Mutants of a helical minibinder against a putative extracellular solute-binding protein

A serine on a helix of the target, a putative extracellular solute-binding protein, lies in the middle of the site considered here, near a glycine-rich loop and an aspartate. A 64-residue minibinder covers this site with two helices. All structures and outcomes are computed rather than measured, so every effect on binding should be read as a prediction.

Target sequence: MKKLSLGIMVLALISSQQVLAKNWQEIKQSGELRIGVPGDYAPLAFHDKQGKLIGYDVDMAKSLADNLNLKVNFVMTSWPTLSEDLAADKFDIAMGGVTATPGRAAQFVLSNAVVKNGKIALANCQQSQKFPTLEAIDRKSVKVIVNPGGTNQSFVDANIKQAQIIRTKDNVANLQGVRDKSADIMFTDLIEGDYYQSKEPGVFCVATAEVLPGTGSYKVYMMAKDNKHLLNEVNQWLSGQTKSTLAHKWNISE

Starting binder sequence: MNENMTLEEQANMILMMFSESQMEELYKKGNPGEEDYKAYRARIKAFRAALRVLLAEALAEEKS

Predicted complex (target, then binder):
Amino acid sequence: MKKLSLGIMVLALISSQQVLAKNWQEIKQSGELRIGVPGDYAPLAFHDKQGKLIGYDVDMAKSLADNLNLKVNFVMTSWPTLSEDLAADKFDIAMGGVTATPGRAAQFVLSNAVVKNGKIALANCQQSQKFPTLEAIDRKSVKVIVNPGGTNQSFVDANIKQAQIIRTKDNVANLQGVRDKSADIMFTDLIEGDYYQSKEPGVFCVATAEVLPGTGSYKVYMMAKDNKHLLNEVNQWLSGQTKSTLAHKWNISE
Amino acid sequence: MNENMTLEEQANMILMMFSESQMEELYKKGNPGEEDYKAYRARIKAFRAALRVLLAEALAEEKS
């Protein structure tokens, strides 16, 4: 009996350590703030042509770390592994296009809203007139392209009943499929759609006139559920002027 | 959100919430395989079909 009780205690202690995030004291003592970023979401966090991580949320992360007197450390993650990586303490805060959802709010703590958003359909400009509504898109002849792990996947899986679904590994592949017309539509956030329409004029067009009904949402920063002190620091920093100043730099509508 | 949502809008919101919940369950296990994706998609298809039956019944009651 005593040997079994000791074995159960040891396993329980090891399991507890594996799920605990760094607390605020440990973050401060480390001297760095670890930022989990998927890195495929223009203009929030993406790679330029030279492979450098840039974007609104990259600049916001640098400002947050500086405000806390910490060095910024970007840790790459992916949309499919984002929640698992945060829960495993691979980074302190997820940034770079995270949408507030009930599931994320149940598992983690979410910051105050950073930017407002919603879903749109992005198409090649040569074809965008064909796709003004979800009804026009969801037809057998239409090819919808989607990557796993984000709210774009859950939107497509819920709403696309008839159209052909092309599943890719990442968002870059989605954009390429729309650019070269191997796919007709990708569903994405208005922020990304507006960015590509502006940056590749005549190639990408937001096909739907408005944000699709029922898809209004906010981008937020996501942290471990027990790190409420970091959450308070983040929300206090968000209440300052940096959010607005950097939105102007990146041409993001507030 | 909007208190004046139609029954169709409410059903679509429920479907999107279910889809998000199932996607999150899919990725909790790490790297999902082909069978995990098939099961995930089958659950969403089945839920969507069931929800459409309930919506049709609710719309018929509104008319009576």

Binder helix 1 initially runs across target S154 and its neighbors, while helix 2 lies over target D157. Mutations always refer to the binder. Each mutant is made from, and compared with, the best design so far, called the parent.

If S19Y and E20M are made in the starting binder, predicted binding goes down. Both original residues sit in helix 1 against target S154, and binder S19 hydrogen-bonds to its backbone. The mutant cannot be placed reliably. Tyrosine may be too bulky for so close an approach, but its effect cannot be separated from that of E20M.

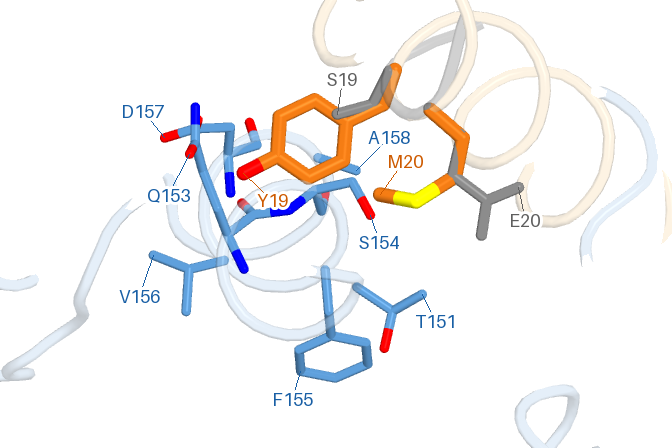
S19Y and E20M laid onto the parent's pose near target Q153, S154 and A158, with old side chains gray, new ones orange and target residues blue. Throughout, dashed lines are the polar contacts of just the one model drawn; the text follows the consensus of the predictions, so the two can differ.

The likely effect of N12Q with E24S is much stronger predicted binding. In helix 1, N12 has no steady partner, whereas Q12 hydrogen-bonds to target N159 and rests against target G214. Binder E24 only grazes target R104, and S24 makes no lasting contact. Glutamine's extra methylene plausibly brings its amide within reach, although neither mutation is tested alone. Both are carried forward.

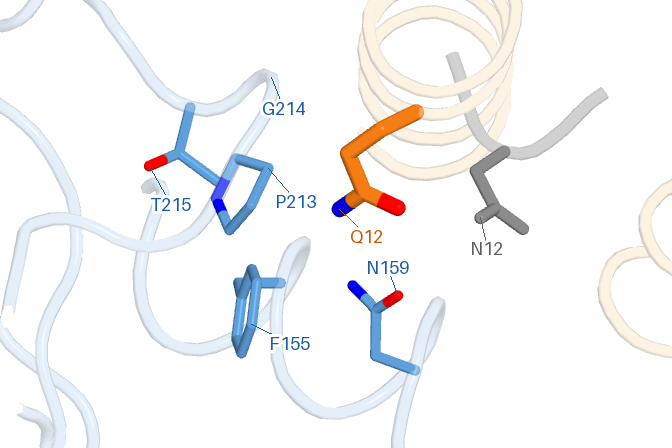
N12Q beside target F155, N159 and G214.

For S19N, predicted affinity is greatly worsened. The parent's serine bonds to the backbone of target S154 and fits against S154 and A158, while the mutant has no dependable pose. This single substitution suggests that polarity is not enough and that the space suits a very small side chain.

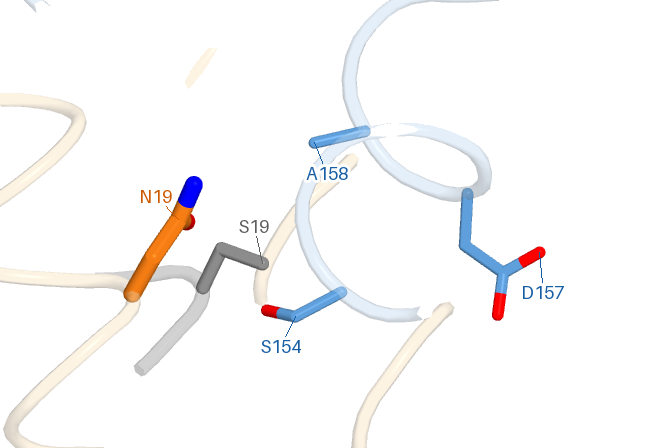
S19N with target S154, D157 and A158.

If Y40Q and R41H are made in helix 2, modeled binding drops sharply. Binder Y40 lies against target D157 and hydrogen-bonds to it and to target Q153; glutamine keeps only the D157 bond. Histidine gives up arginine's packing and salt bridge with target D157 and its bond to the target I160 backbone, instead hydrogen-bonding to target D157 and R167. Reduced packing over the aspartate may explain the loss.

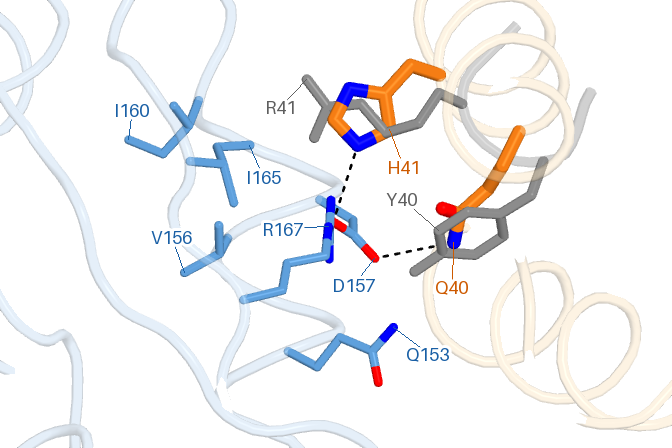
Y40Q and R41H near target Q153, D157, I160 and R167.

The expected effect of S19R is much weaker binding. A long, charged side chain replaces the serine that bonds to the target S154 backbone, and no credible pose results. As with asparagine, crowding against the target helix is the probable cause.

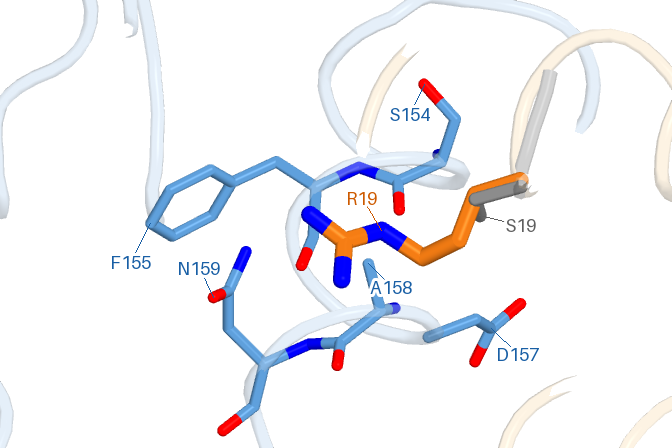
S19R laid onto the parent's pose, with target S154, D157 and A158.

For R41M, computed affinity is improved. The arginine forms a salt bridge with target D157 but also sits near the like charge of target R167. Methionine keeps the packing against D157 without a charge, so relief of repulsion may outweigh the lost polar contacts. Elsewhere, binder Y37 gains a hydrogen bond to target R167, and the binder G30 backbone gains one to target E84. This mutant becomes the parent.

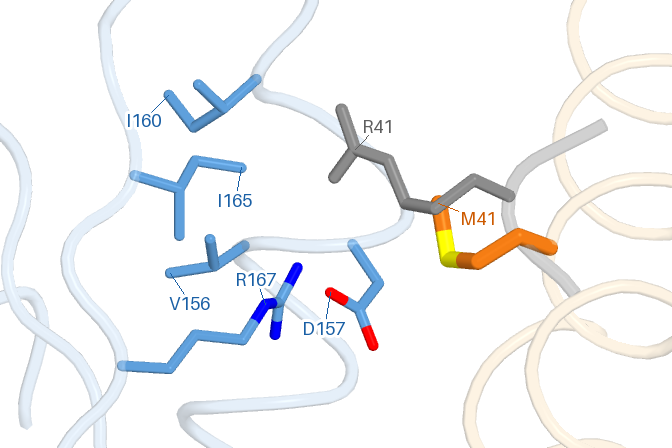
R41M among target D157, I160 and R167.

If Y27Q and R52A are introduced, predicted binding goes down. Y27, in helix 1, touches target P80, P148, G149 and Q153 and hydrogen-bonds to the last; glutamine reaches only the prolines. R52A removes a helix 2 charge near target K161. The binder shifts, and its S19 loses the bond to the target S154 backbone, suggesting that the aromatic ring helps hold helix 1 in register.

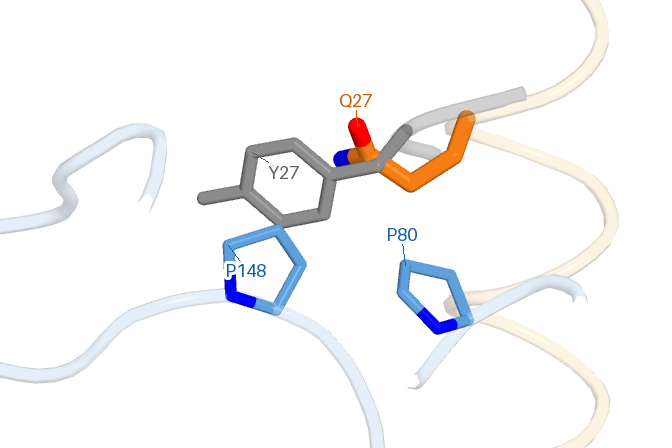
Y27Q with target P80 and P148, the parent laid onto the mutant's pose.

The likely effect of M17Y with S19L is far weaker modeled binding. In helix 1, Y17 keeps methionine's contact with target P102 and adds target G103. Binder L19 lies against target S154, D157 and A158 but cannot supply serine's hydrogen bond. The pose moves, and binder Q12 loses target N159 and G214, perhaps because the added bulk displaces the helix.

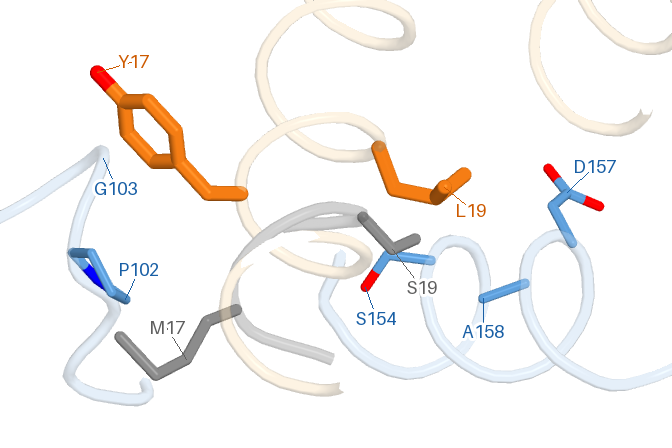
M17Y and S19L with target P102, G103, S154, D157 and A158.

For M23N with G30Q, predicted affinity is roughly maintained. M23, in helix 1, spreads over target G149, G150, Q153 and S154, and asparagine trades that packing for a hydrogen bond to Q153. The binder loop loses its bond from position 30 to target E84, while binder Y37 and I44 gain packing on target R167 and D157, respectively. These changes may offset one another, and the parent is retained.

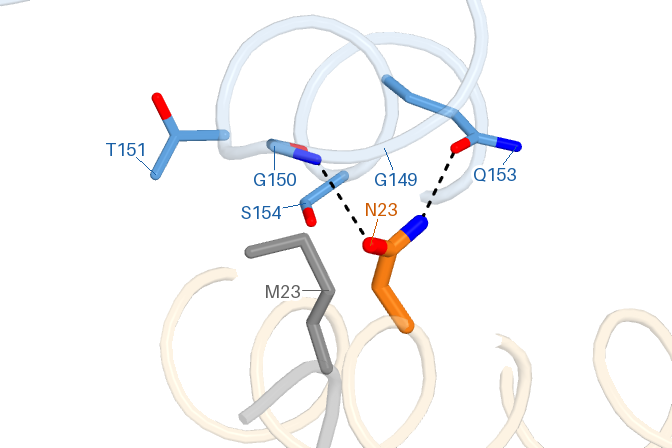
M23N beside target G149, G150, Q153 and S154.

If M17A and S24N are made in helix 1, computed binding goes up. Alanine only brushes target P102, where methionine rested, and asparagine loses the contact that S24 makes with target G103 in the parent. These local changes do not explain the gain. It may be indirect, since binder E20 acquires a hydrogen bond to target T101, and binder E9 and S19 settle against target G214 and A158, respectively. Both mutations are carried forward.

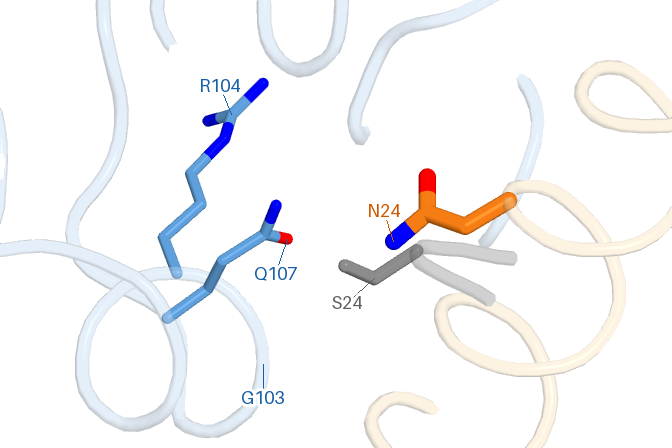
S24N near target G103, R104 and Q107.

The expected effect of S19T with M23Y is much weaker binding. Threonine still touches target S154 and A158 but lacks serine's bond to the backbone. Tyrosine preserves methionine's packing and adds hydrogen bonds to target G149, G150 and Q153. A poor fit for the branched threonine would agree with the other position 19 mutants, though tyrosine may share the cost.

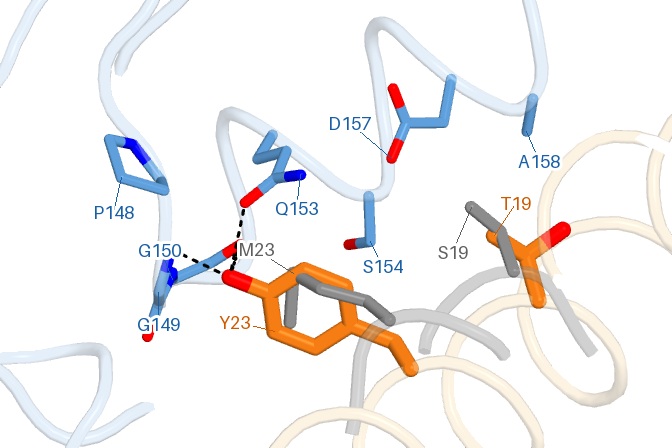
S19T and M23Y with target G149, G150, Q153, S154 and A158.

For M13Q with M23I, modeled affinity is greatly worsened. In helix 1, Q13 stays against target G214 and adds bonds to the backbone of target G214 and G216. Binder I23 keeps methionine's contacts except target G150, while binder S19 and I44 lose some packing. These modest changes do not readily account for so large a decline.

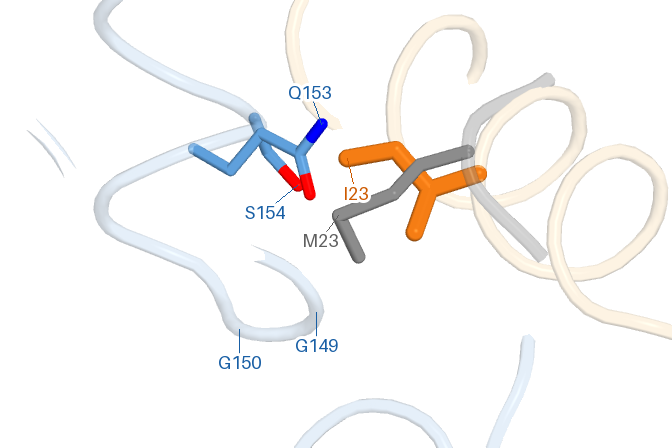
M23I with target G149, G150, Q153 and S154.

If E9H and Y27M are made, predicted binding falls steeply. The parent residues lie toward opposite ends of helix 1, E9 against target P213 and G214, and Y27 against target P80, P148 and Q153. The mutant's placement is uncertain, so weakened support at either end remains only a possibility.

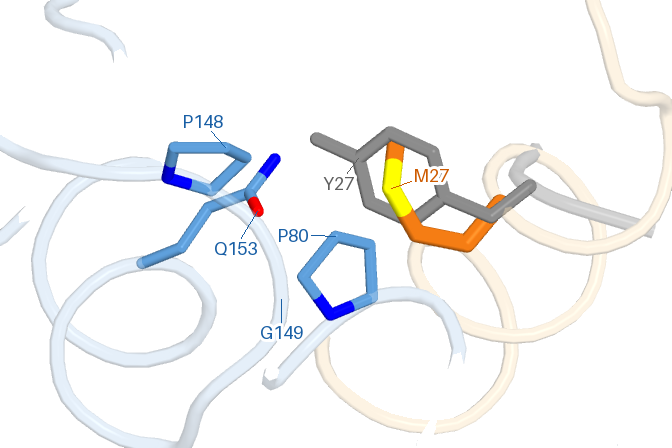
Y27M laid onto the parent's pose, with target P80, P148, G149 and Q153.

The likely effect of E20N with R48N is much weaker computed binding. Binder E20 hydrogen-bonds to target T101 and the target G103 backbone. R48, in helix 2, bonds to the target A158 backbone and lies along target K161. No reliable pose emerges, and the shorter asparagines may simply fail to reach these partners.

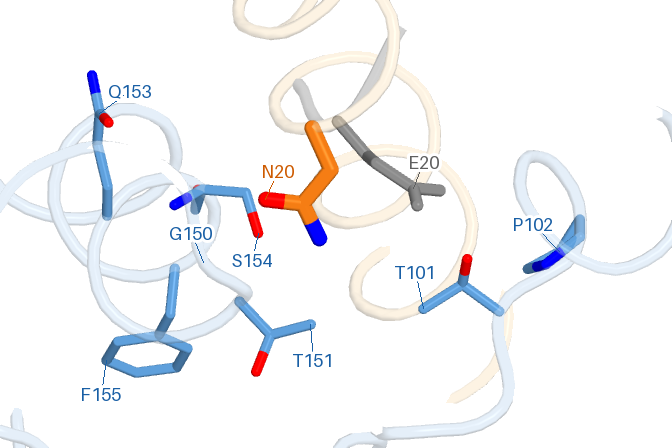
E20N laid onto the parent's pose, near target T101, P102 and S154.

For Q12Y with E20I, predicted affinity is greatly worsened. The pair removes the amide that bonds to target N159 and the carboxylate that bonds to target T101 and G103. The new contacts cannot be assigned with confidence, but a bulky ring and a nonpolar branch seem poor substitutes at these polar spots.

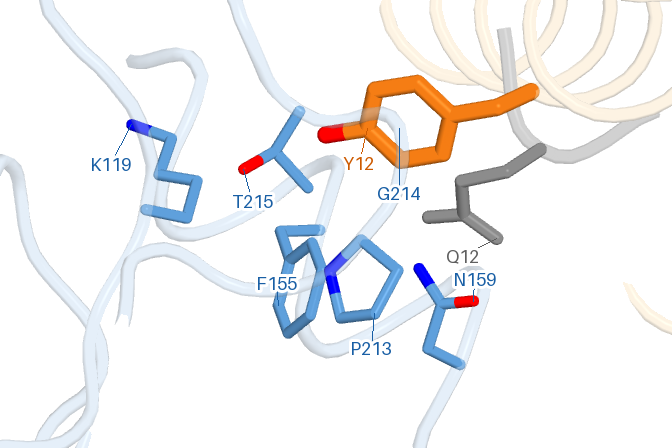
Q12Y among target K119, F155, N159 and G214.

If Q12F and R48K are made, modeled binding goes far down. Phenylalanine cannot reproduce glutamine's bond to target N159. Lysine keeps the positive charge but lacks the guanidinium group suited to bonding with the target A158 backbone. Without a trustworthy pose or single mutants, either change could be responsible.

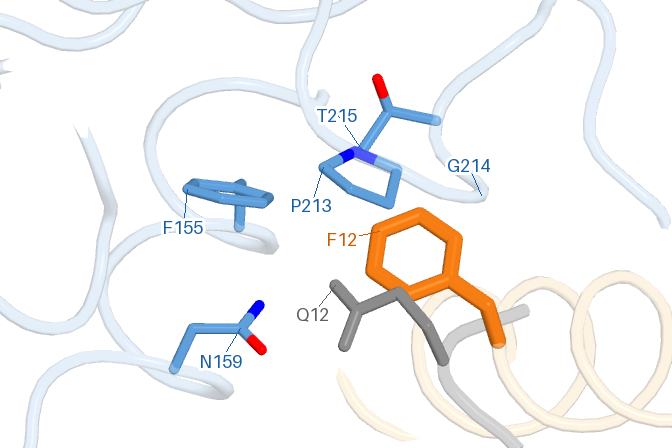
Q12F beside target F155, N159 and G214.

The expected effect of M13F with Y40F is weaker binding. Binder position 13 exchanges its contact with target G214 for one with target P102. Binder F40 still covers target D157 but, lacking the hydroxyl, no longer hydrogen-bonds to it. That bond may matter, although the pair does not isolate it.

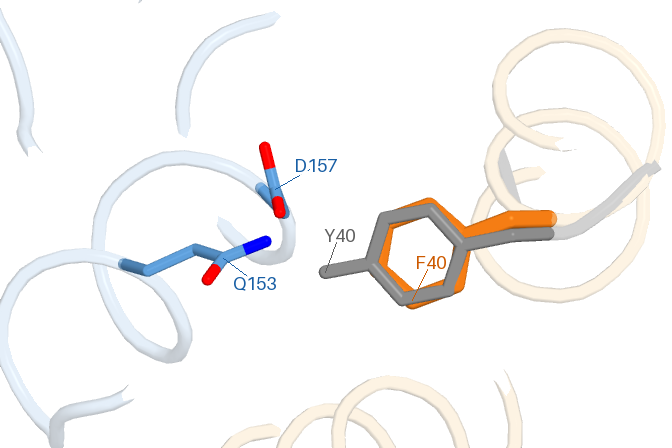
Y40F with target Q153 and D157.

For M13W with M41E, computed affinity is greatly worsened. Tryptophan leaves target G214 for target T101 and P102, and glutamate replaces methionine's packing on target D157 with a salt bridge to target R167. The binder shifts, and its E9 and Q12 lose their packing on the target loop around G214. The favorable charge pair apparently cannot compensate for the rearrangement.

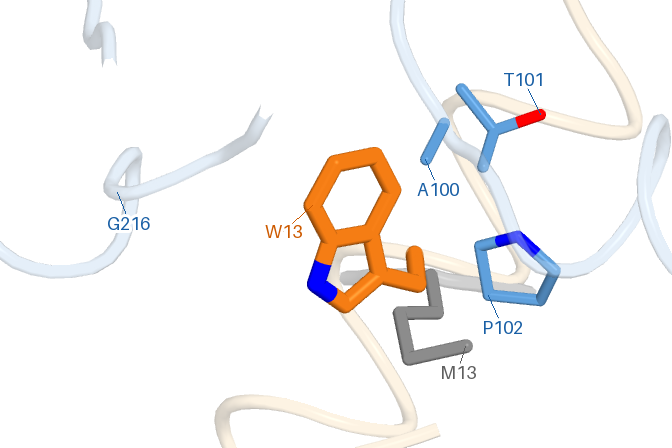
M13W with target A100, T101, P102 and G216, the parent laid onto the mutant's pose.

The best design overall carries N12Q, M17A, E24N (by way of E24S) and R41M. It is predicted to bind far better than the starting binder, and its interface is modeled with confidence.

Final binder sequence: MNENMTLEEQAQMILMAFSESQMNELYKKGNPGEEDYKAYMARIKAFRAALRVLLAEALAEEKS

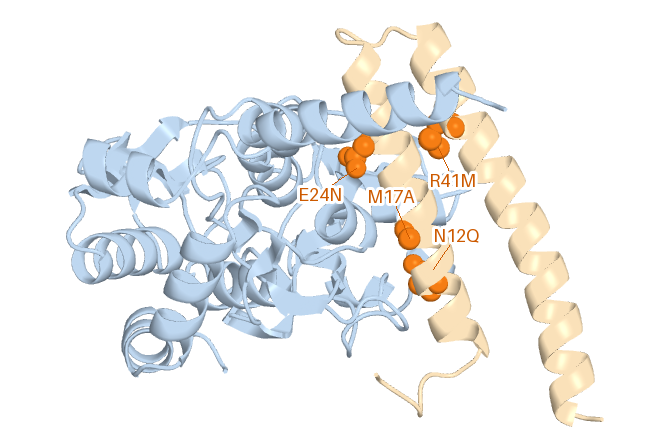
The final complex, with the target pale blue, the binder pale orange and side chains that differ from the start as orange spheres.

Against this target, the predictions favor a first helix that approaches closely, with serine at binder position 19 bonded to the target S154 backbone. Asparagine or arginine alone is very costly there, and every pair containing another larger residue at that position also fares worse. Evidence for the rest of the helix comes from paired mutations. It favors glutamine at 12 for target N159, glutamate at 20 for target T101 and G103, tyrosine at 27 for target P80, P148 and Q153, and binder E9 and M13 along the target G214 loop. Methionine at 23 suits the surface at target G149 and G150, although asparagine is tolerated in one pairing. Binder positions 17 and 24 appear to need little direct contact.

On the second helix, the predictions favor covering target D157 with tyrosine at 40 and an uncharged methionine at 41, and keeping arginine at 48 for the target A158 backbone. They disfavor arginine at 41 beside target R167, as well as the tested pairs that place aromatic residues at binder positions 12, 13 or 23. Added hydrogen bonds or salt bridges bring no predicted benefit in mutants that lose the serine's backbone bond or shift the binder from its pose.